An exposed strand edge sets a binder two chemical tasks: its backbone amides and carbonyls need hydrogen-bond partners, while the greasy side chains beside it need cover from water. Our target, an anti-anti-sigma regulatory factor from Rhizorhapis, offers such an edge between helices and charged loops, and our binder is a nanobody. Every structure and outcome here is a computed prediction, and none comes from an assay.

Target sequence: MKTINLPDVIDRTVATGLALELSDALGGNDGLIINAAKVRQIGQCGLQLLVSAALTSVRREQSFAIAEPSDAFAGAVRIAGLQRHLSGHAVQAL

Starting nanobody: QVQLQESGGGLVQAGGSLRLSCAASGNVRGVPVMGWYRQAPGKERELVASIAINGKTLYADSVKGRFTISRDNAKNTVYLQMNSLKPEDTAVYYCAATVVLFGDAPPKDAEEYSYWGQGTQVTVSS

Co-folded model of the target and the binder:
């Protein structure tokens, strides 16, 4: 299992680096934990990258978990309507 | 492809004990959630217990204090120790797993679990 610890603010600039980290971690086939405990703010770019990682993990039958989501992270996911995508429901339904 | 293999079912007298095992195989590491559901004849499948990779557990009220779920993360294997068995525990026990988890606790609902074993019969006689 690889762990990526999200920073407190995930804007477009941070999202560029996050995309590379996710691509590398997914290529390793070890399963992935995203720790979201510190997140105070996350933009749509960052959320879409995490959705892409979750969908890729389901397709490859690799483990994917978002651990310790802060209230701000969970709220951003809920407002964007991505809760099902990141919890596996929407991926199973799609 | 993730596959789940149960073992350890059988016939036991009331008050007795059984230990169920379920191993996840396939190209998967660190399955985020594994657990047990059961289905008695004429009833719907119900949660027995589940455990997340971080060790957090969820138990049905009917089994608390009698059943213990544990896991070996290195083997992708979950165990259910069933003590003080009662005739109403008679059911087919199904191993369940999902590869995606949002949050820290095992999900409550069966539709959250994407992978299911074939089931093992547990029969508790009077």
């Amino acid at each position: 299992m690889k762990t990526i610890n999200l920073p407190d603010v995930i804007d477009r600039t941070v999202a560029t680096g996050l995309a590379l980290e996710l691509s590398d971690a997914l290529g390793g086939n070890d399963g992935l934990i995203i720790n979201a405990a510190k997140v105070r703010q996350i933009g749509q770019c960052g959320l879409q990258l995490l959705v892409s990682a979750a969908l890729t993990s389901v397709r490859r039958e690799q483990s994917f978990a978002i651990a310790e989501p802060s209230d701000a992270f969970a709220g951003a996911v809920r407002i964007a309507g991505l809760q099902r995508h990141l919890s596996g429901h929407a991926v199973q339904a799609l | 492809q993730v596959q789940l293999q149960e073992s350890g079912g059988g016939l036991v007298q009331a008050g007795g004990s059984l230990r169920l095992s379920c191993a996840a195989s396939g190209n998967v590491r660190g399955v985020p959630v594994m657990g047990w559901y059961r289905q008695a004849p004429g009833k719907e499948r119900e949660l027995v217990a589940s455990i997340a990779i971080n060790g957090k557990t969820l138990y049905a009220d009917s089994v608390k204090g009698r059943f213990t779920i544990s896991r070996d993360n290195a083997k992708n294997t979950v165990y259910l120790q069933m003590n003080s068995l009662k005739p109403e525990d008679t059911a087919v026990y199904y191993c369940a797993a999902t590869v995606v988890l949002f949050g820290d606790a095992p999900p409550k609902d069966a539709e959250e679990y994407s992978y299911w074993g074939q089931g093992t019969q547990v029969t508790v006689s009077s």

Numbering runs sequentially along each chain, without an antibody scheme. The binder's CDR3 loop pairs with the target strand at Phe64 and Ile66, while CDR1 lies against target Asp30 and Ser63. Each round makes substitutions in the parent, the best design so far, and is judged against it.

Round 1 is Val28Asn/Gly103Met. In CDR1, Val28 only grazes target Glu61 and Ser63; in CDR3, Gly103 pairs backbone to backbone with target Ile66. Before we order this protein, tell me: is binding predicted to suffer?

Result: Yes, severely. The variant has no reliable placement on the target. Glycine may allow a backbone shape that methionine resists, but either substitution could be responsible.

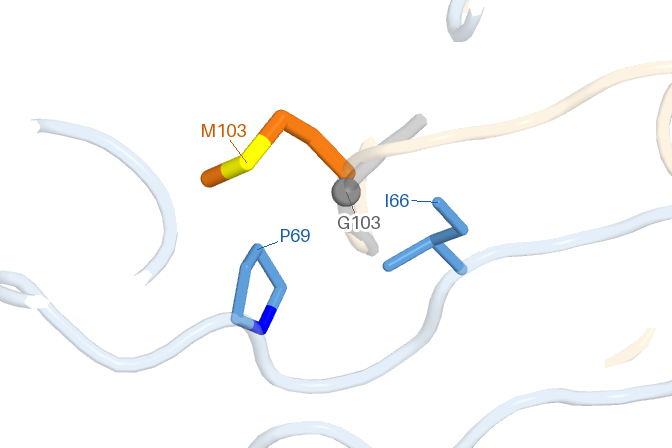
Gly103Met near target Ile66 and Pro69, overlaid on the parent's pose, with the old side chain gray, the new one orange and target residues blue. Here and below, any dashes link polar atoms that lie close in one sampled model; the text follows the consensus of the predictions, so the two can differ.

Round 2 is Val100Phe. This CDR3 valine rests against target Phe64, Ser87 and Gly88. How does the ring change predicted affinity?

Result: It probably lowers it a great deal. No convincing complex forms. The space is likely too tight for a ring while the neighboring backbone stays paired.

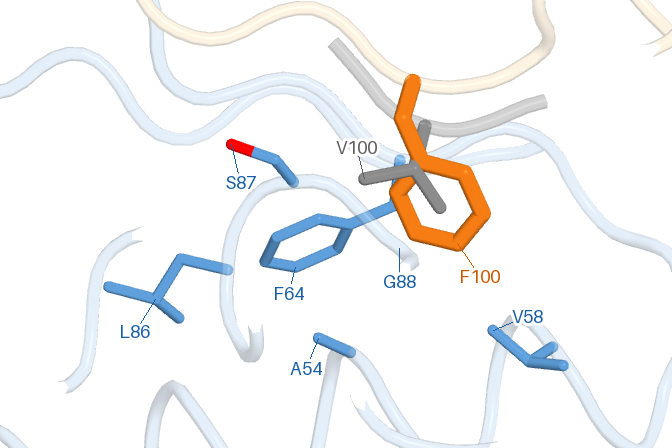
Val100Phe among target Val58, Phe64, Ser87 and Gly88.

Round 3 is Phe102Trp. The CDR3 phenylalanine nestles among target Ile66, Pro69, Phe73 and Leu86. Is predicted binding lower or higher afterward?

Result: Much lower, and the binding mode becomes uncertain. Tryptophan is still aromatic, but its larger indole may not fit this hydrophobic pocket in the same way.

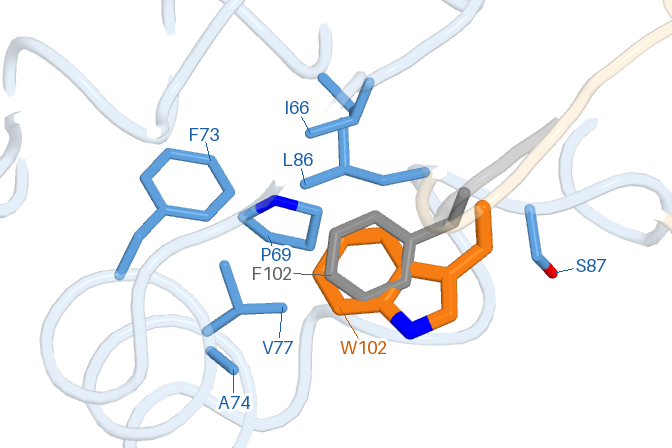
Phe102Trp with target Ile66, Pro69, Phe73 and Leu86.

Round 4 is Arg29Ser/Asp104Glu. In CDR1, Arg29 lies against target Asp30, forms a salt bridge with it, and makes a backbone hydrogen bond to target Ser63. In CDR3, Asp104 touches target Glu68 and hydrogen-bonds to its backbone. Is the binder improved?

Result: It appears not; predicted binding worsens sharply, with no dependable pose. One substitution removes a charge and the other lengthens a hydrogen-bonding side chain, and this round cannot separate them.

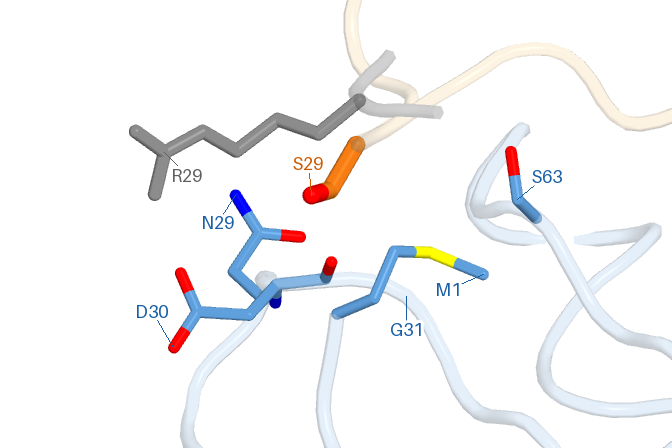
Arg29Ser near target Met1, Asp30 and Ser63, overlaid on the parent's pose.

Round 5 is Gly103Trp/Asp104Asn, at the neighbors that bond to the backbones of target Ile66 and Glu68. Assume both are introduced. Is binding predicted to drop?

Result: Yes, steeply. The binder's position is unresolved. Bulk in place of glycine could distort the loop, though the lost charge next door may also matter.

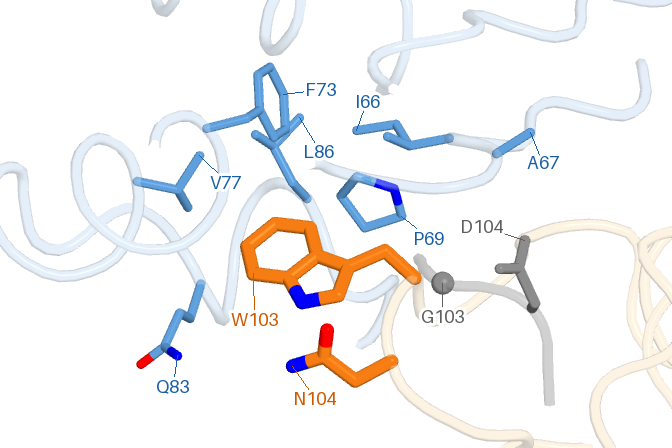
Gly103Trp/Asp104Asn with target Ile66, Ala67, Pro69 and Phe73.

Round 6 is Val100Tyr, again at the valine touching target Phe64, Ser87 and Gly88. Before it goes on the order sheet, should we expect it to hurt binding?

Result: Yes, predicted binding suffers badly, and no trustworthy pose emerges. Tyrosine fares like phenylalanine, suggesting that ring size is the trouble.

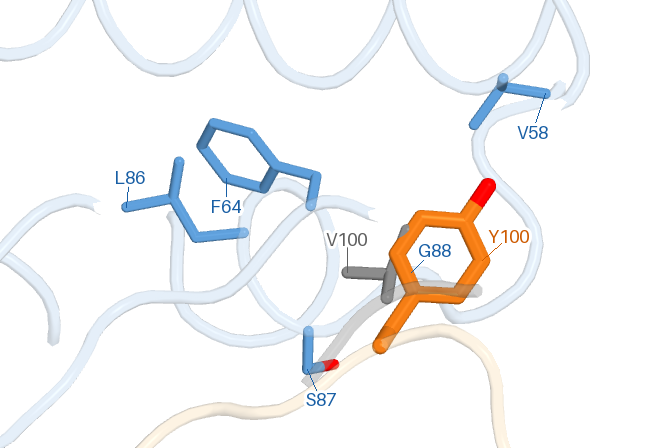
Val100Tyr beside target Val58, Phe64, Ser87 and Gly88.

Round 7 is Arg29Asn/Phe102His. The arginine pairs with target Asp30, and the phenylalanine fills the pocket by target Phe73. What happens to computed affinity?

Result: It probably falls a long way. The complex is poorly defined. Histidine's polar ring plausibly suits a greasy pocket less well, but its effect is entangled with the asparagine's.

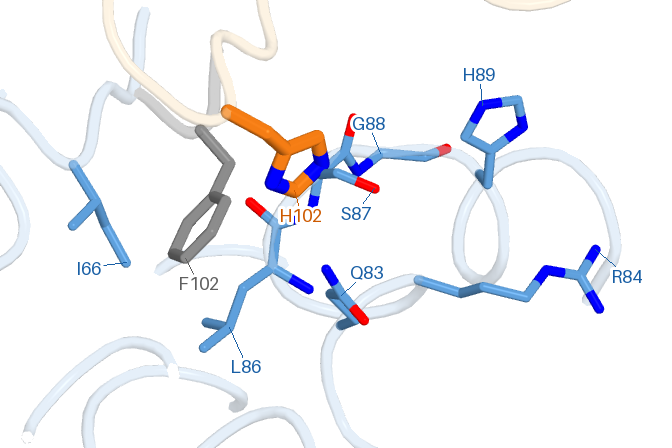
Phe102His near target Ile66, Leu86 and Ser87, overlaid on the parent's pose.

Round 8 is Gly30Ser/Val99Asp. In CDR1, Gly30 makes a backbone hydrogen bond to target Ser63; in CDR3, Val99 pairs with the backbone of target Phe64. Is modelled binding lower or higher?

Result: Far lower, without a credible pose. Aspartate forms strands poorly and could be repelled by nearby target Glu61, although the loss of glycine might contribute too.

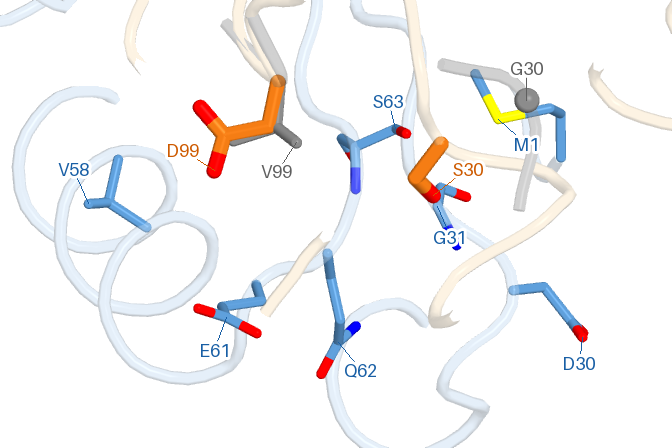
Gly30Ser/Val99Asp near target Asp30, Glu61, Gln62 and Ser63, overlaid on the parent's pose.

Round 9 is Phe102Glu, replacing the ring that contacts target Ile66, Pro69, Phe73 and Leu86. Does this improve the binder?

Result: Apparently not; predicted binding is much worse, and the binder finds no clear seat. Burying a carboxylate among hydrocarbons likely costs hydration with little in return.

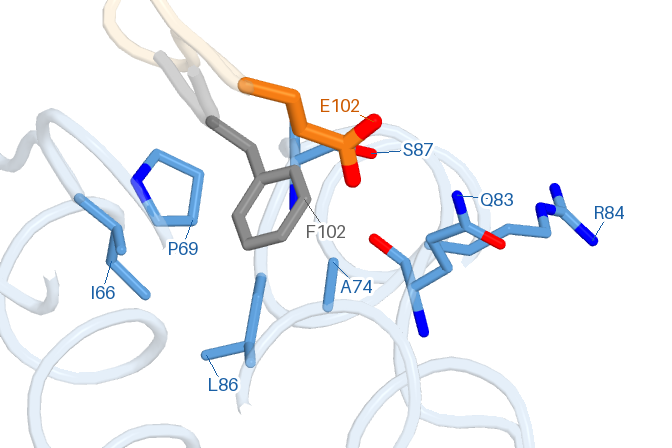
Phe102Glu near target Ile66, Pro69 and Leu86, overlaid on the parent's pose.

Round 10 is Leu101Ile/Phe102Lys. In CDR3, Leu101 bonds to the backbones of target Phe64 and Ile66, beside the pocket-filling phenylalanine. With both replaced, is binding predicted to drop?

Result: Yes, heavily, and the pose is uncertain. A charge in the pocket is the likelier cause, given the previous round, but isoleucine is not tested alone.

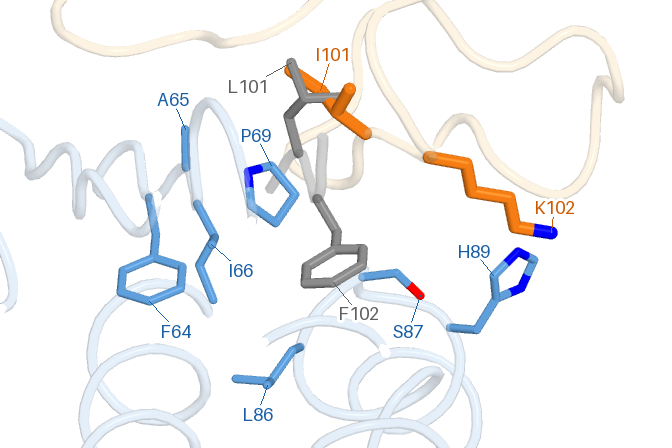
Leu101Ile/Phe102Lys near target Phe64, Ile66 and Leu86, overlaid on the parent's pose.

Round 11 is Val99Ser, at the residue paired with the backbone of target Phe64. Before we order it, is it expected to hurt binding?

Result: Yes, greatly; the prediction yields no reliable complex. Serine can make the same backbone bonds, so the side chain seems to matter, perhaps because a hydrophobic group supports the strand and shields it from water.

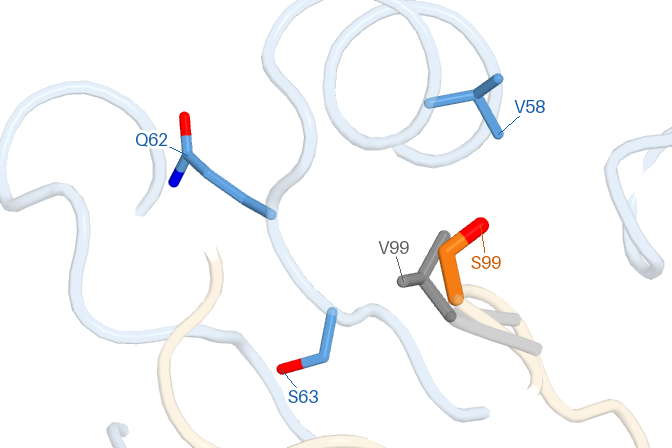
Val99Ser with target Val58, Gln62 and Ser63.

Round 12 is Arg29Ser alone. The arginine has its salt bridge to target Asp30 and its backbone bond to target Ser63. How does predicted affinity change?

Result: It probably rises, and this variant becomes the parent. Ser29 keeps the Ser63 bond and hydrogen-bonds to the backbone of target Asp30. A short side chain may make its bond at less cost in flexibility than arginine pays for an exposed salt bridge. This also points to Asp104Glu, alone or in combination, as the problem in round 4.

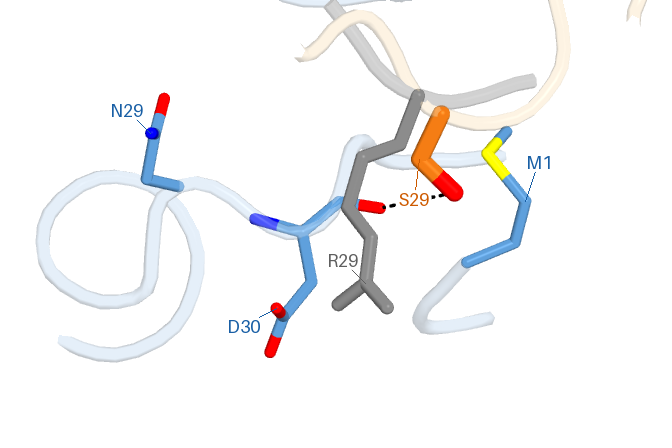
Arg29Ser beside target Met1, Asn29 and Asp30.

Round 13 tries Val100Phe in this parent, where the valine touches target Val58 as well as Phe64, Ser87 and Gly88. Is predicted binding lower or higher?

Result: Much lower, again with no well-defined pose. The change in CDR1 apparently makes no room for a ring here.

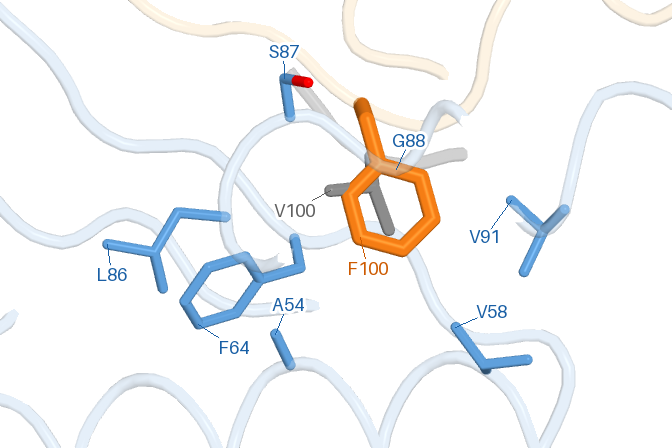
Val100Phe among target Ala54, Val58, Phe64 and Gly88.

Round 14 is Val99Leu/Leu101Ala. Both old residues pair with the backbone of target Phe64, and Leu101 also with that of Ile66. Is the binder improved?

Result: It appears so; predicted binding strengthens, and both substitutions carry forward. The strand pairing survives, and Leu99 now leans on target Glu61 and Gln62. Binder Pro32 also gains contact with target Ala65, and binder Val100 with target Ser57. Leucine's longer reach may help, or alanine may let the surfaces settle closer; we cannot assign the credit.

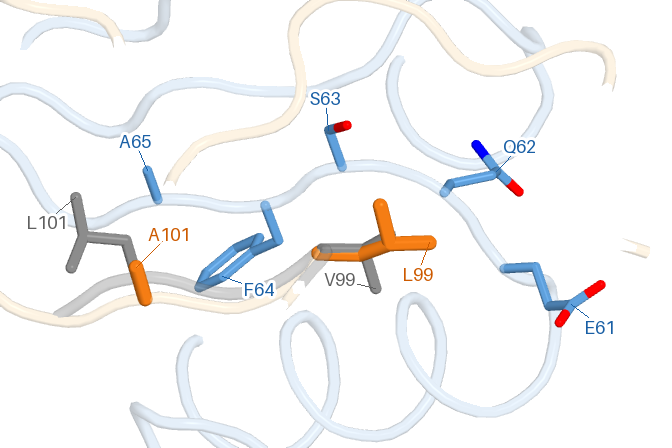
Val99Leu/Leu101Ala along target Glu61, Gln62, Phe64 and Ala65.

Round 15 is Val100Phe/Phe102Trp. The valine now touches target Ser57, Val58, Phe64, Ser87 and Gly88, and the phenylalanine's pocket extends to target Val77 and Gln83. Assume both are made. Is binding predicted to drop?

Result: Yes, by a wide margin, though this time there is a pose to inspect. Phe100 trades target Ser57 for Ala54, and Trp102 trades target Gln83 for Ala74. Elsewhere, binder Ser29 loses its bond to target Ser63, Asp104 its bond to target Glu68, and Pro32 its contact with target Ala65. The larger rings seem to fit at their neighbors' expense.

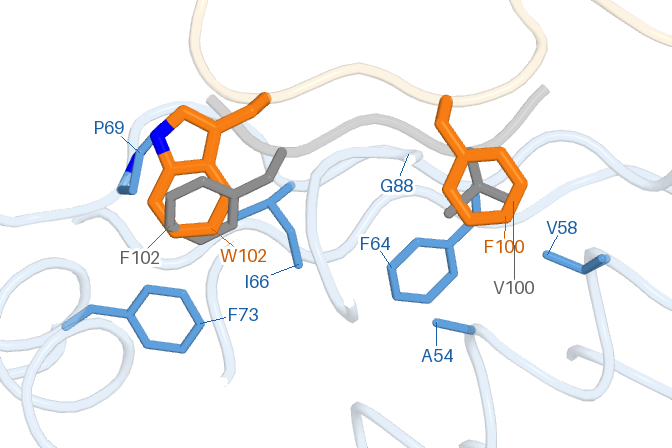
Val100Phe/Phe102Trp with target Ala54, Phe64, Ile66 and Phe73.

Round 16 is Pro32Leu/Phe102Trp. The CDR1 proline rests on target Ser63 and Ala65, and the phenylalanine occupies its pocket by target Phe73. Before ordering, do we expect binding to suffer?

Result: Yes, predicted binding falls sharply. Trp102 again reaches target Ala74, while Leu32 keeps only target Ser63. Binder Ser29 and Gly30 lose their hydrogen bonds to the target. Proline may brace CDR1, but tryptophan has done poorly without this partner, so the cause stays open.

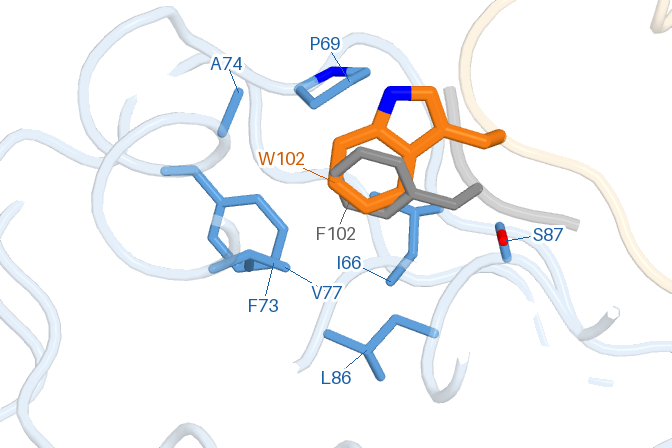
Phe102Trp among target Ile66, Phe73, Ala74 and Val77.

Round 17 is Ala101Leu/Ser114Gln. Ala101 pairs with target Phe64 and Ile66, while Ser114, late in CDR3, has no lasting target contact. How does predicted affinity change?

Result: It probably rises, and this becomes the parent. The restored Leu101 keeps the strand bonds. Gln114 hydrogen-bonds to the backbone of target Gly88 and lies against Gly88 and Val91. Binder Val100 gains a backbone bond to target Gly88, Phe102 a contact with target Ala74, and Asp109 a bond to target His89. Binder Pro32 lets go of target Ala65, and Val100 of target Ser57 and Val58. Glutamine's reach is a plausible explanation, though neither substitution is isolated.

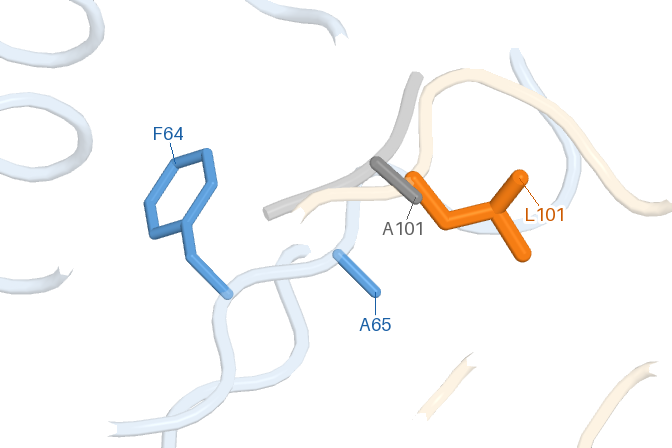
Ala101Leu beside target Phe64 and Ala65.

Round 18 is Ser29Pro/Tyr115Phe. Ser29 touches target Met1 and Asp30 and bonds to Asp30 and Ser63. In CDR3, Tyr115 lies against target Glu61 and hydrogen-bonds to it. Is modelled binding lower or higher?

Result: Far lower. The binder shifts, Pro29 keeps only the Ser63 bond, and Phe115 has no stable contact. Binder Val2 loses its hold on target Glu61, and Val100 its contact with target Ser87. Each substitution removes a hydroxyl, and either loss could loosen the interface.

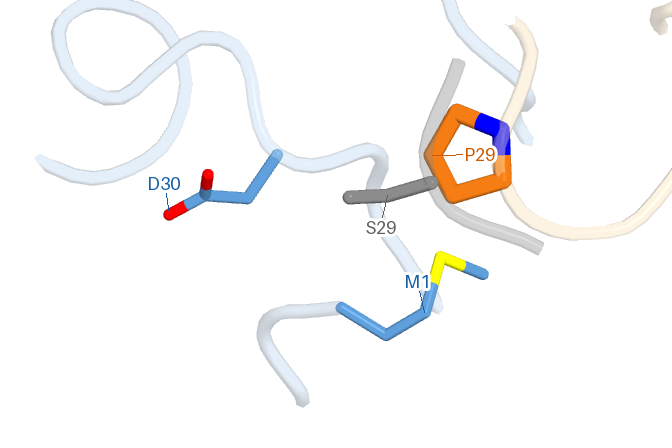
Ser29Pro beside target Met1 and Asp30.

Round 19 is Asn27Arg, at a CDR1 residue that just brushes target Gln62. Is the binder improved?

Result: It appears not; predicted binding is essentially unchanged, and the parent stays. Arg27 makes a backbone hydrogen bond to target Gln62, which seems to add little at this peripheral position.

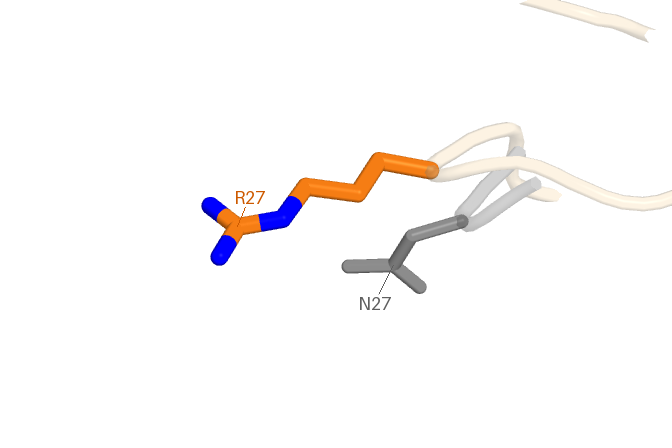
Asn27Arg, with no target residue close enough to draw.

The best design is that of round 17, which differs from the start by Arg29Ser/Val99Leu/Ser114Gln. It has a confidently modelled interface and is predicted to bind far better than the starting nanobody.

Final sequence: QVQLQESGGGLVQAGGSLRLSCAASGNVSGVPVMGWYRQAPGKERELVASIAINGKTLYADSVKGRFTISRDNAKNTVYLQMNSLKPEDTAVYYCAATLVLFGDAPPKDAEEYQYWGQGTQVTVSS

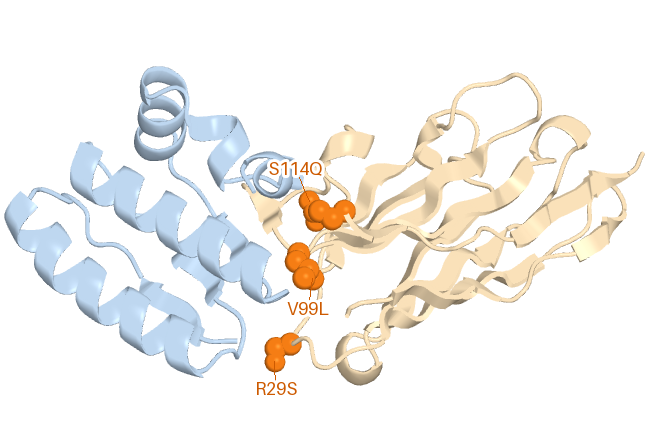
The final complex, with the target pale blue, the binder pale orange and side chains that differ from the start as orange spheres.

So what does this target want? The predictions favor a CDR3 strand, binder residues 99 to 103, paired with target Phe64 and Ile66. Along it, they favor a hydrophobic residue at 99, compact valine at 100 and phenylalanine at 102, in the pocket by target Phe73. Position 101 contacts mainly through its backbone and accepts leucine or alanine. Gly103 and Asp104 look worth keeping, although neither is varied alone.

Around that core, the favored design uses neutral hydrogen-bonding side chains: binder Ser29 to target Asp30, Gln114 to target Gly88 and Tyr115 to target Glu61. The predictions argue against aromatic rings at binder position 100, tryptophan or a charge at 102, and small polar residues at 99. Above all, they disfavor added bulk that gains a local contact while costing hydrogen bonds elsewhere.